# Changing a minibinder against ribosomal protein uL13, one residue at a time

The target was large ribosomal subunit protein uL13, from bacteria of the candidate phyla.

Target sequence: MKLIQKTTHPHLADTKKEEKWYLIDAEGKVLGQIATRLATVLRGKHKPNWHPSVNSGDHVVVINAEKVVLTGAKELKKEYIHHTGFPGAVRRKTPEKMRAEHPERMIEMAVSGMVPHNRLRKFVLAKLHVYAGEAHPHGSQTLSPLSLK

Starting minibinder, 93 residues: GRSIYDIAFDLYLDFMDTLDETGDPEKVVEEFAEKARREAGGDPEAYLELLYLNIEMLFELAVIKEEYGDYEMARLLEESIELLIEVVEEAEQ

Computed backbone of the complex, before any changes:
């Protein structure tokens, strides 16, 4: 069976010239909703000429990652409360501590779980730029607002 | 050196790659536990923290996968969580 890779691909240089930059403020946003939206944009699925074999995604700058909402799997976790090991996770406040100390990693982990695990993943994730507070180094870029919808 | 969150991120990526490739939660959890124990360097609190960090991210991802219709991966993630909790229980004894 032939692979679809023989179809038209944008040249790498052309994709870099066409790469857009978006900004999203994570404050008050639910982690899973952000991760899903980021994965779509980073993969380029928002574009009409998207192809799964081509790295055509855009850059996203995420600010205020330290203020992201952790929904947790509250209803799902109730199924595990009888295990002695699960109360240890609650006692440690692991997700809250991770958000306070390394919010960039929290978002990066969620996004990486939504991106296909193939040869392009590292290049897709390289377009994700996460910052704990409002400050970021991309002032020279024209940043378009990115909505969750 | 690498923080525990950096180590947890690398272990989580390996976990997800292996789970996606094999569809075998028992194998993935066994390999994760070996790697986490090695990264903890004999420190039982570091080992438990790595386990808890991975469990919490898998909970979040399982909910997301269910919401967006990836029921098979959601099931694999839940199976993995149950196995990881058993590993935590053994480690705390």
């Amino acid at each position: 069976m032939k692979l679809i890779q023989k179809t038209t691909h944008p040249h790498l240089a052309d994709t870099k010239k066409e790469e857009k930059w978006y900004l999203i403020d994570a404050e008050g946003k639910v982690l899973g909703q952000i991760a899903t939206r980021l994965a779509t944009v980073l993969r380029g699925k928002h574009k009409p000429n998207w192809h799964p074999s081509v790295n055509s995604g855009d850059h996203v700058v995420v600010i205020n990652a330290e203020k992201v909402v952790l929904t947790g799997a509250k209803e799902l976790k109730k199924e595990y409360i009888h295990h002695t090991g699960f109360p240890g996770a609650v006692r440690r406040k692991t997700p809250e501590k991770m958000r306070a100390e390394h919010p960039e990693r929290m978002i990066e982990m969620a996004v990486s779980g939504m991106v296909p695990h193939n040869r392009l993943r590292k290049f897709v994730l390289a377009k994700l730029h996460v910052y704990a507070g409002e400050a970021h180094p991309h002032g020279s870029q024209t940043l378009s607002p990115l909505s969750l919808k | 050196g690498r923080s525990i969150y950096d180590i947890a991120f690398d272990l989580y990526l390996d976990f997800m790659d292996t789970l996606d490739e094999t569809g075998d939660p028992e194998k993935v959890v066994e390999e994760f536990a070996e790697k986490a124990r090695r990264e903890a360097g004999g420190d039982p609190e570091a080992y438990l923290e790595l386990l808890y960090l991975n469990i919490e991210m898998l909970f979040e991802l399982a909910v997301i996968k269910e919401e967006y219709g990836d029921y098979e991966m959601a099931r694999l993630l839940e199976e993995s969580i149950e196995l990881l909790i058993e590993v935590v229980e053994e480690a705390e004894q």

In the starting model, binder helix 3 lay across a site that included target Lys77, Pro95, Met98, Met109, Gly113 and Met114. On one side, binder helix 1 met target residues from Met98 to Arg121. On the other, helix 4 rested against target Leu76, Tyr80 and His83.

All structures and binding outcomes here are computer predictions, not measurements. Each mutant was made from and compared with the template, meaning the best design up to that point.

## Mutant 1: L61F

L61F was predicted to be harmful. Leu61, in binder helix 3, had rested against target Gly113, and with phenylalanine there the binder could not be placed reliably. Glycine lets a partner come close to the backbone, so there may have been too little room for a rigid ring.

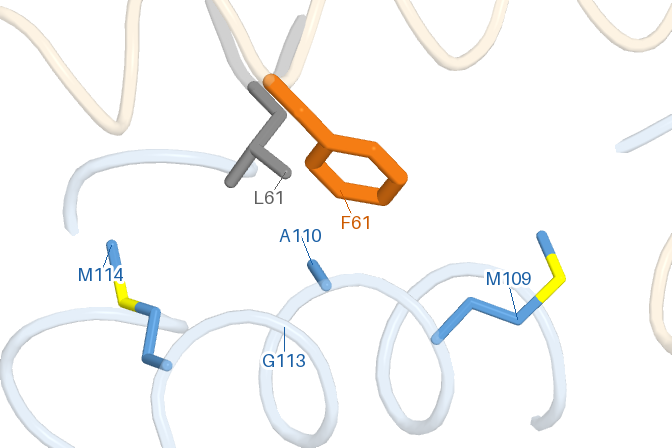
L61F near target Met109, Ala110, Gly113 and Met114, with the old side chain in gray, the new one in orange and target residues in blue. Dashes in these pictures mark polar contacts in a single prediction; the discussion ignores those that don't recur across predictions.

## Mutant 2: Y5R

With Y5R, the modelled interaction got much weaker. Tyr5, in binder helix 1, had lain against target Met98, Glu101 and His102 and hydrogen-bonded to Glu101. Arginine could in principle pair with that glutamate, but no dependable arrangement emerged. The broad aromatic face was probably worth more than a complementary charge.

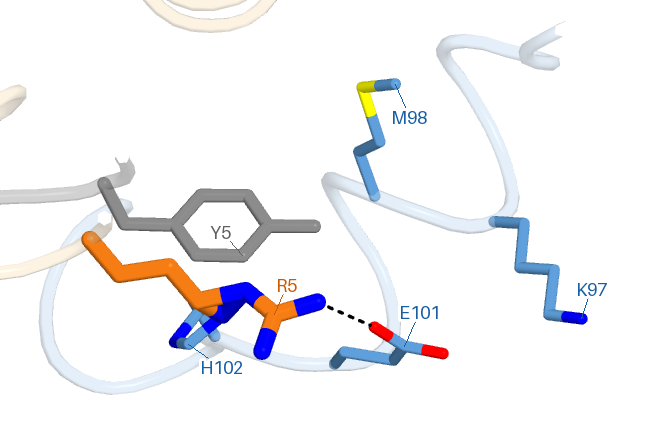
Y5R beside target Lys97, Met98, Glu101 and His102.

## Mutant 3: E56R

The charge reversal E56R weakened the modelled interaction. Glu56, in binder helix 3, had formed a salt bridge with target Lys77 and touched Pro95. The mutant's placement was uncertain, but arginine plausibly turned attraction to the lysine into repulsion.

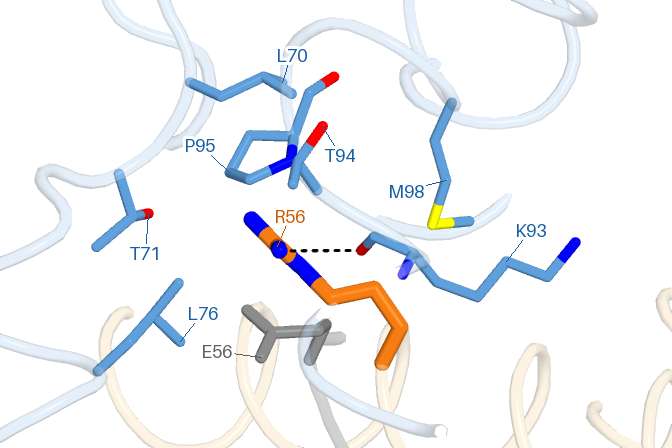
E56R with target Leu76, Lys93, Thr94 and Pro95.

## Mutant 4: Y12F

Y12F was predicted to be harmless but no better, so the template kept tyrosine. Tyr12, in binder helix 1, had pressed against target Met109 and hydrogen-bonded to its backbone. Phenylalanine preserved the nonpolar contact without the bond, suggesting that the hydroxyl added little.

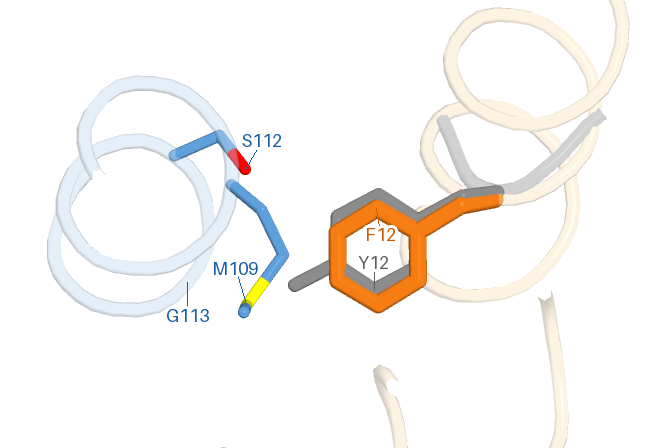
Y12F next to target Met109, Ser112 and Gly113.

## Mutant 5: Y68A

The modelled interaction was essentially unchanged by Y68A, which was not kept. Tyr68, in binder helix 3, had leaned on target Thr36, whereas alanine only grazed target Met114. The ring therefore seemed dispensable in this template.

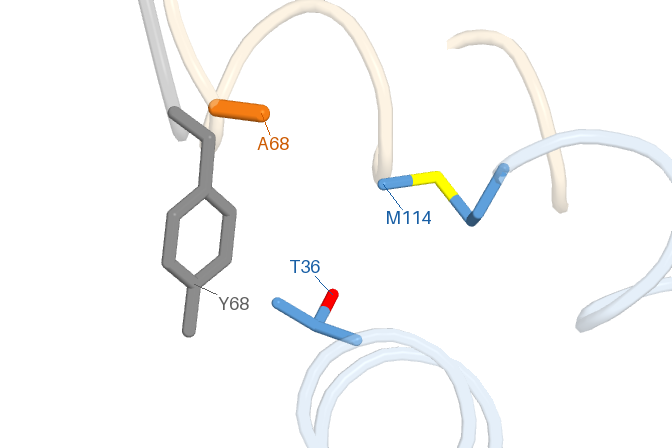
Y68A with target Thr36 and Met114.

## Mutant 6: L53R

The prediction for L53R was harmful. Leu53, in binder helix 3, had covered target Thr94 and Met98, and the mutant had no well-defined binding position. Burying a charge strips away its water, a cost this largely nonpolar patch probably could not repay.

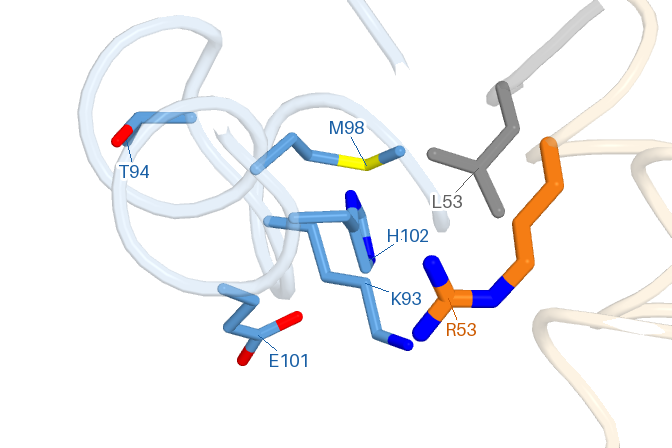
L53R near target Thr94, Met98, Glu101 and His102.

## Mutant 7: E60S

After E60S, the modelled interaction got weaker. Glu60, in binder helix 3, had hydrogen-bonded to target Thr71. Serine is also polar but may have been too short to span the gap, although the mutant complex was too uncertain to show this.

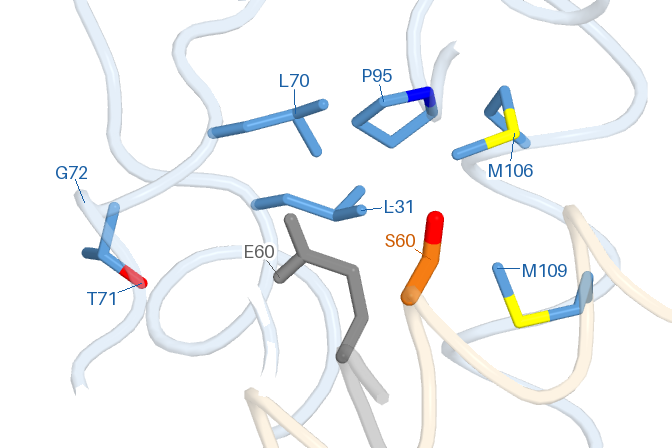
E60S among target Leu31, Thr71, Gly72 and Met106.

## Mutant 8: E89Y

E89Y came out as neutral in the prediction and was set aside. Glu89, in binder helix 4, had hydrogen-bonded to target His83. Tyrosine instead touched target Thr84 and bonded to its backbone, apparently an even trade.

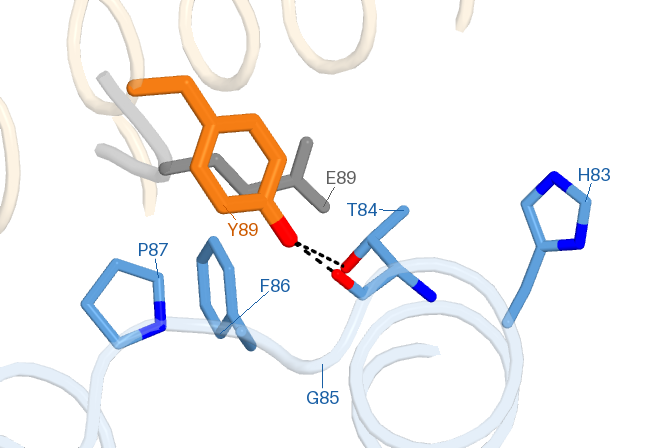
E89Y alongside target His83, Thr84, Phe86 and Pro87.

## Mutant 9: M57K

M57K was predicted to be very harmful. Met57, in binder helix 3, had nestled against target Met109, and with lysine the model found no trustworthy fit. Both side chains are long and flexible, so the likely problem was a charged tip in a hydrophobic setting.

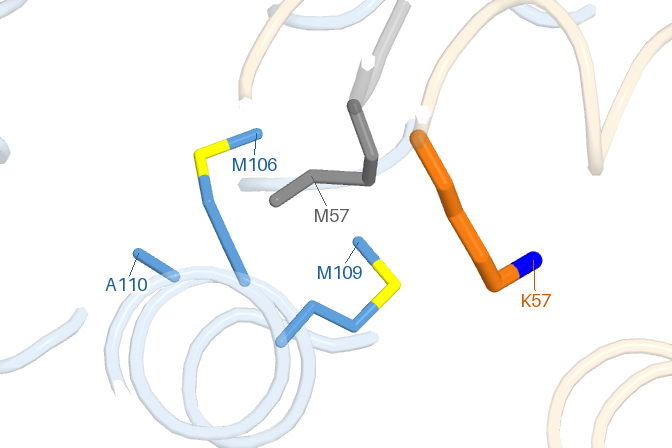
M57K with target Met106, Met109 and Ala110.

## Mutant 10: E92L

E92L left the modelled interaction about as strong as before and was not carried forward. Glu92, in binder helix 4, had only brushed target Gly88, while leucine settled against target Pro87. An added nonpolar contact was evidently not enough here, perhaps because it lay at the rim of the site.

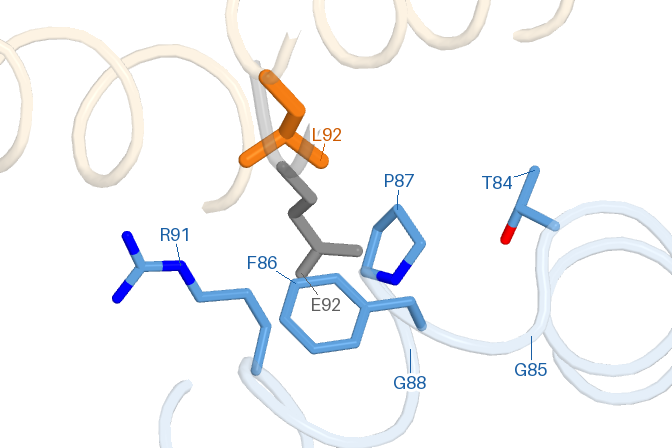
E92L near target Phe86, Pro87, Gly88 and Arg91.

## Mutant 11: Y12W

With Y12W, the modelled interaction got much stronger, and this mutant became the template. Like the tyrosine before it, binder Trp12 lay against target Met109 and bonded to its backbone, but it added a hydrogen bond to target Ser112. Elsewhere, binder Asp17 gained packing against target His117, and binder Glu60 against target Leu31.

Since phenylalanine had been neutral, the backbone bond alone was unlikely to explain the gain. The larger ring, the Ser112 bond and the shifts elsewhere may all have contributed.

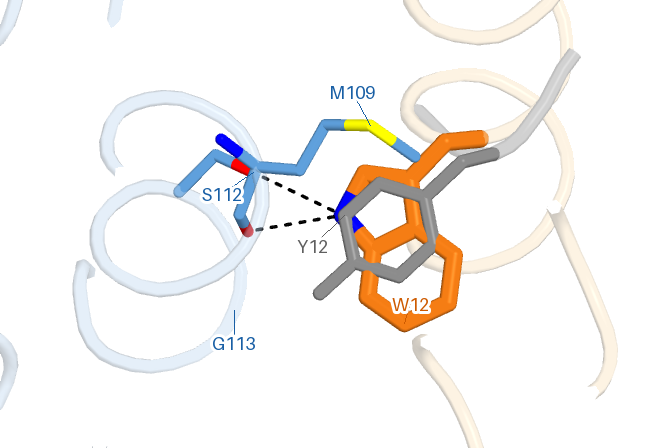
Y12W next to target Met109, Ser112 and Gly113.

## Mutant 12: L61T

L61T greatly weakened the modelled interaction. Binder Leu61 had covered target Gly113, and the threonine mutant could not be positioned with confidence. Threonine is shorter, more polar and less suited to helices. Together with L61F, this suggested a need for leucine's particular size and shape.

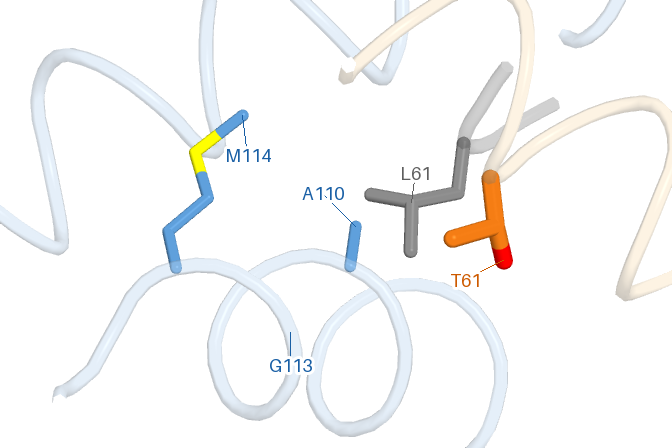
L61T beside target Ala110, Gly113 and Met114.

## Mutant 13: L53M

L53M was predicted to be helpful and joined Y12W in the template. Binder Met53 touched target Thr94 and Met98 just as leucine had, so its own contacts did not explain the gain. New packing appeared elsewhere, between binder Glu56 and target Lys77, and from binder Glu89 and Glu92 to target Pro87. A flexible side chain without arginine's charge may have let the helices settle better.

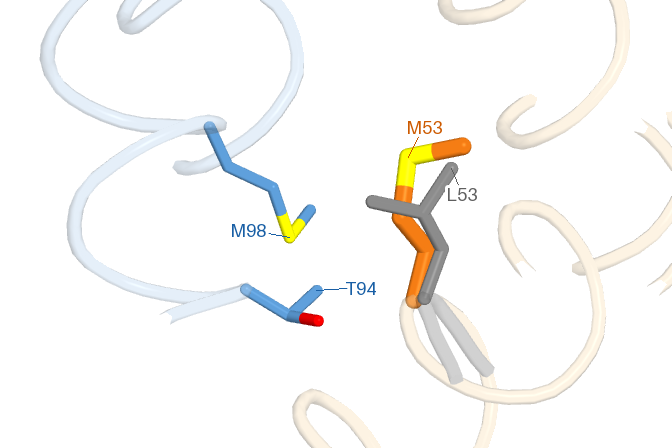
L53M with target Thr94 and Met98.

## Mutant 14: D6P

The modelled interaction became far weaker with D6P. Asp6, in binder helix 1, had formed a salt bridge with target Arg105, whereas proline made no consistent contact. Binder Tyr5 also lost its hydrogen bond to target Glu101 and its contact with Arg105, and binder Leu13 parted from target Arg121. Proline lacks a backbone amide hydrogen, so it may have distorted the helix as well as removing the charge.

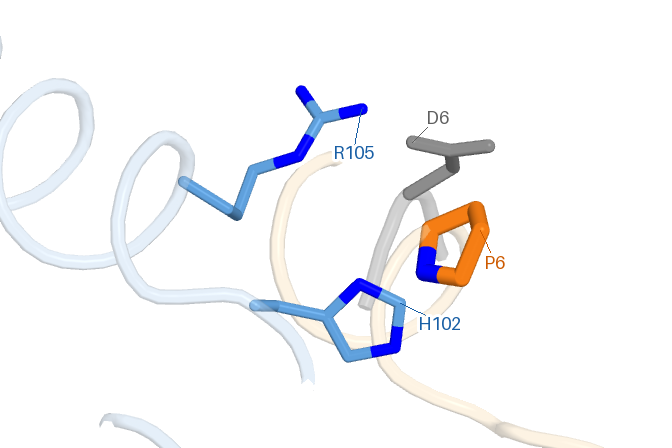
D6P near target His102 and Arg105.

## Mutant 15: I64M

I64M strengthened the modelled interaction and was added to the template. Ile64, in binder helix 3, had touched target Gly32 and Met114. Methionine kept both and also reached target Ala110, probably because its unbranched chain extends farther.

Binder Lys65 and Tyr68 gained contact with target Met114, and the backbone of binder Met16 hydrogen-bonded to target His117. Binder Glu89 and Glu92 left target Pro87, suggesting that those contacts were not essential.

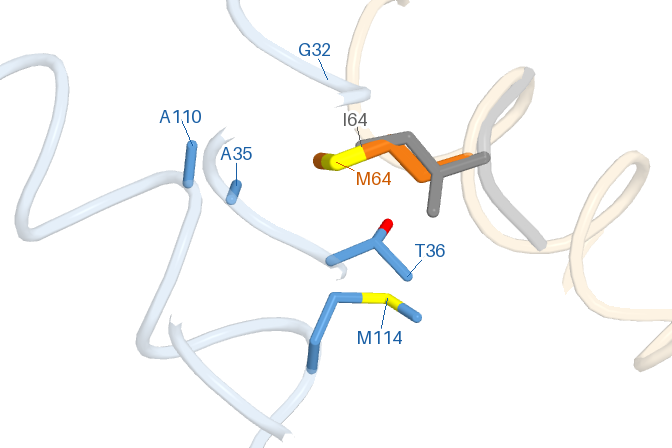
I64M among target Gly32, Ala35, Thr36, Ala110 and Met114.

## Mutant 16: F59Q

F59Q was predicted to be strongly harmful. Phe59, in binder helix 3, had fitted among target Leu76, Lys77, Tyr80 and Phe86, of which glutamine retained only Leu76. Target Arg92 lost its salt bridge with binder Glu45 and its contact with binder Leu48, and the bond from binder Met16 to target His117 disappeared. The ring seemed to act as an anchor that a smaller, polar amide could not replace.

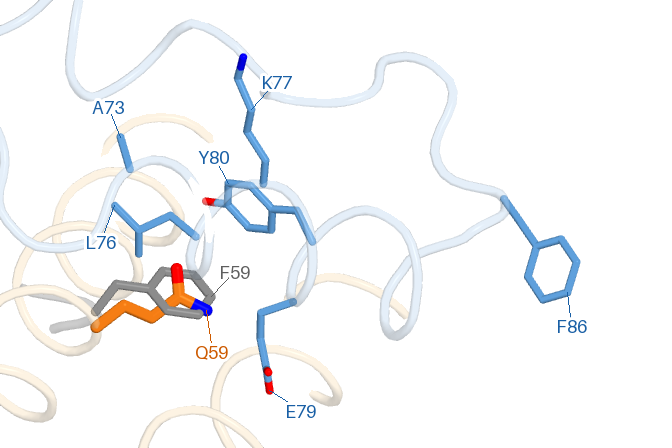
F59Q with target Leu76, Lys77, Tyr80 and Phe86.

## The final design

The best design was Y12W/L53M/I64M. Its predicted binding was much stronger than that of the starting design, and its interface was modelled with confidence.

Final sequence: GRSIYDIAFDLWLDFMDTLDETGDPEKVVEEFAEKARREAGGDPEAYLELLYMNIEMLFELAVMKEEYGDYEMARLLEESIELLIEVVEEAEQ

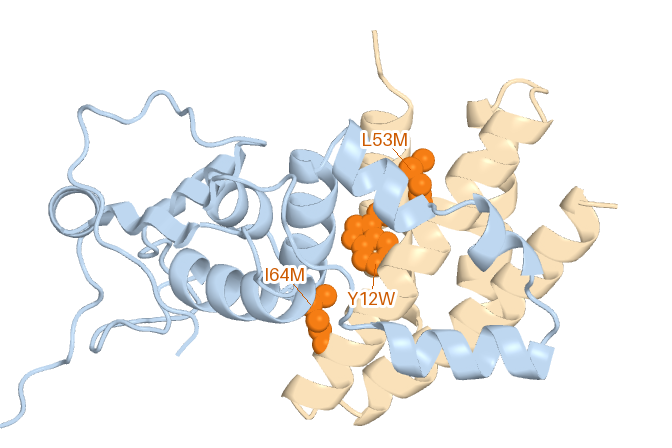
The whole final complex, with the target in pale blue, the binder in pale orange and the Y12W/L53M/I64M side chains as orange spheres.

## What this target wants from a binder

The predictions favor a largely nonpolar face on binder helix 3. It carries Met53 against target Thr94 and Met98, Met57 against target Met109, and aromatic Phe59 beside target Tyr80 and Phe86. Farther along, leucine suits position 61 over target Gly113, and methionine at 64 reaches target Ala110. The same helix favors glutamate at 56, opposite target Lys77, and glutamate over serine at 60.

On binder helix 1, the predictions favor tyrosine at 5, aspartate at 6 opposite target Arg105, and especially tryptophan at 12 beside target Met109 and Ser112. Binder positions 68, 89 and 92 were indifferent to the changes tried.

The binder changes they disfavor are positive charges at 5, 53, 56 or 57, a smaller polar residue at 59 or 61, a bulky ring at 61, and proline at 6.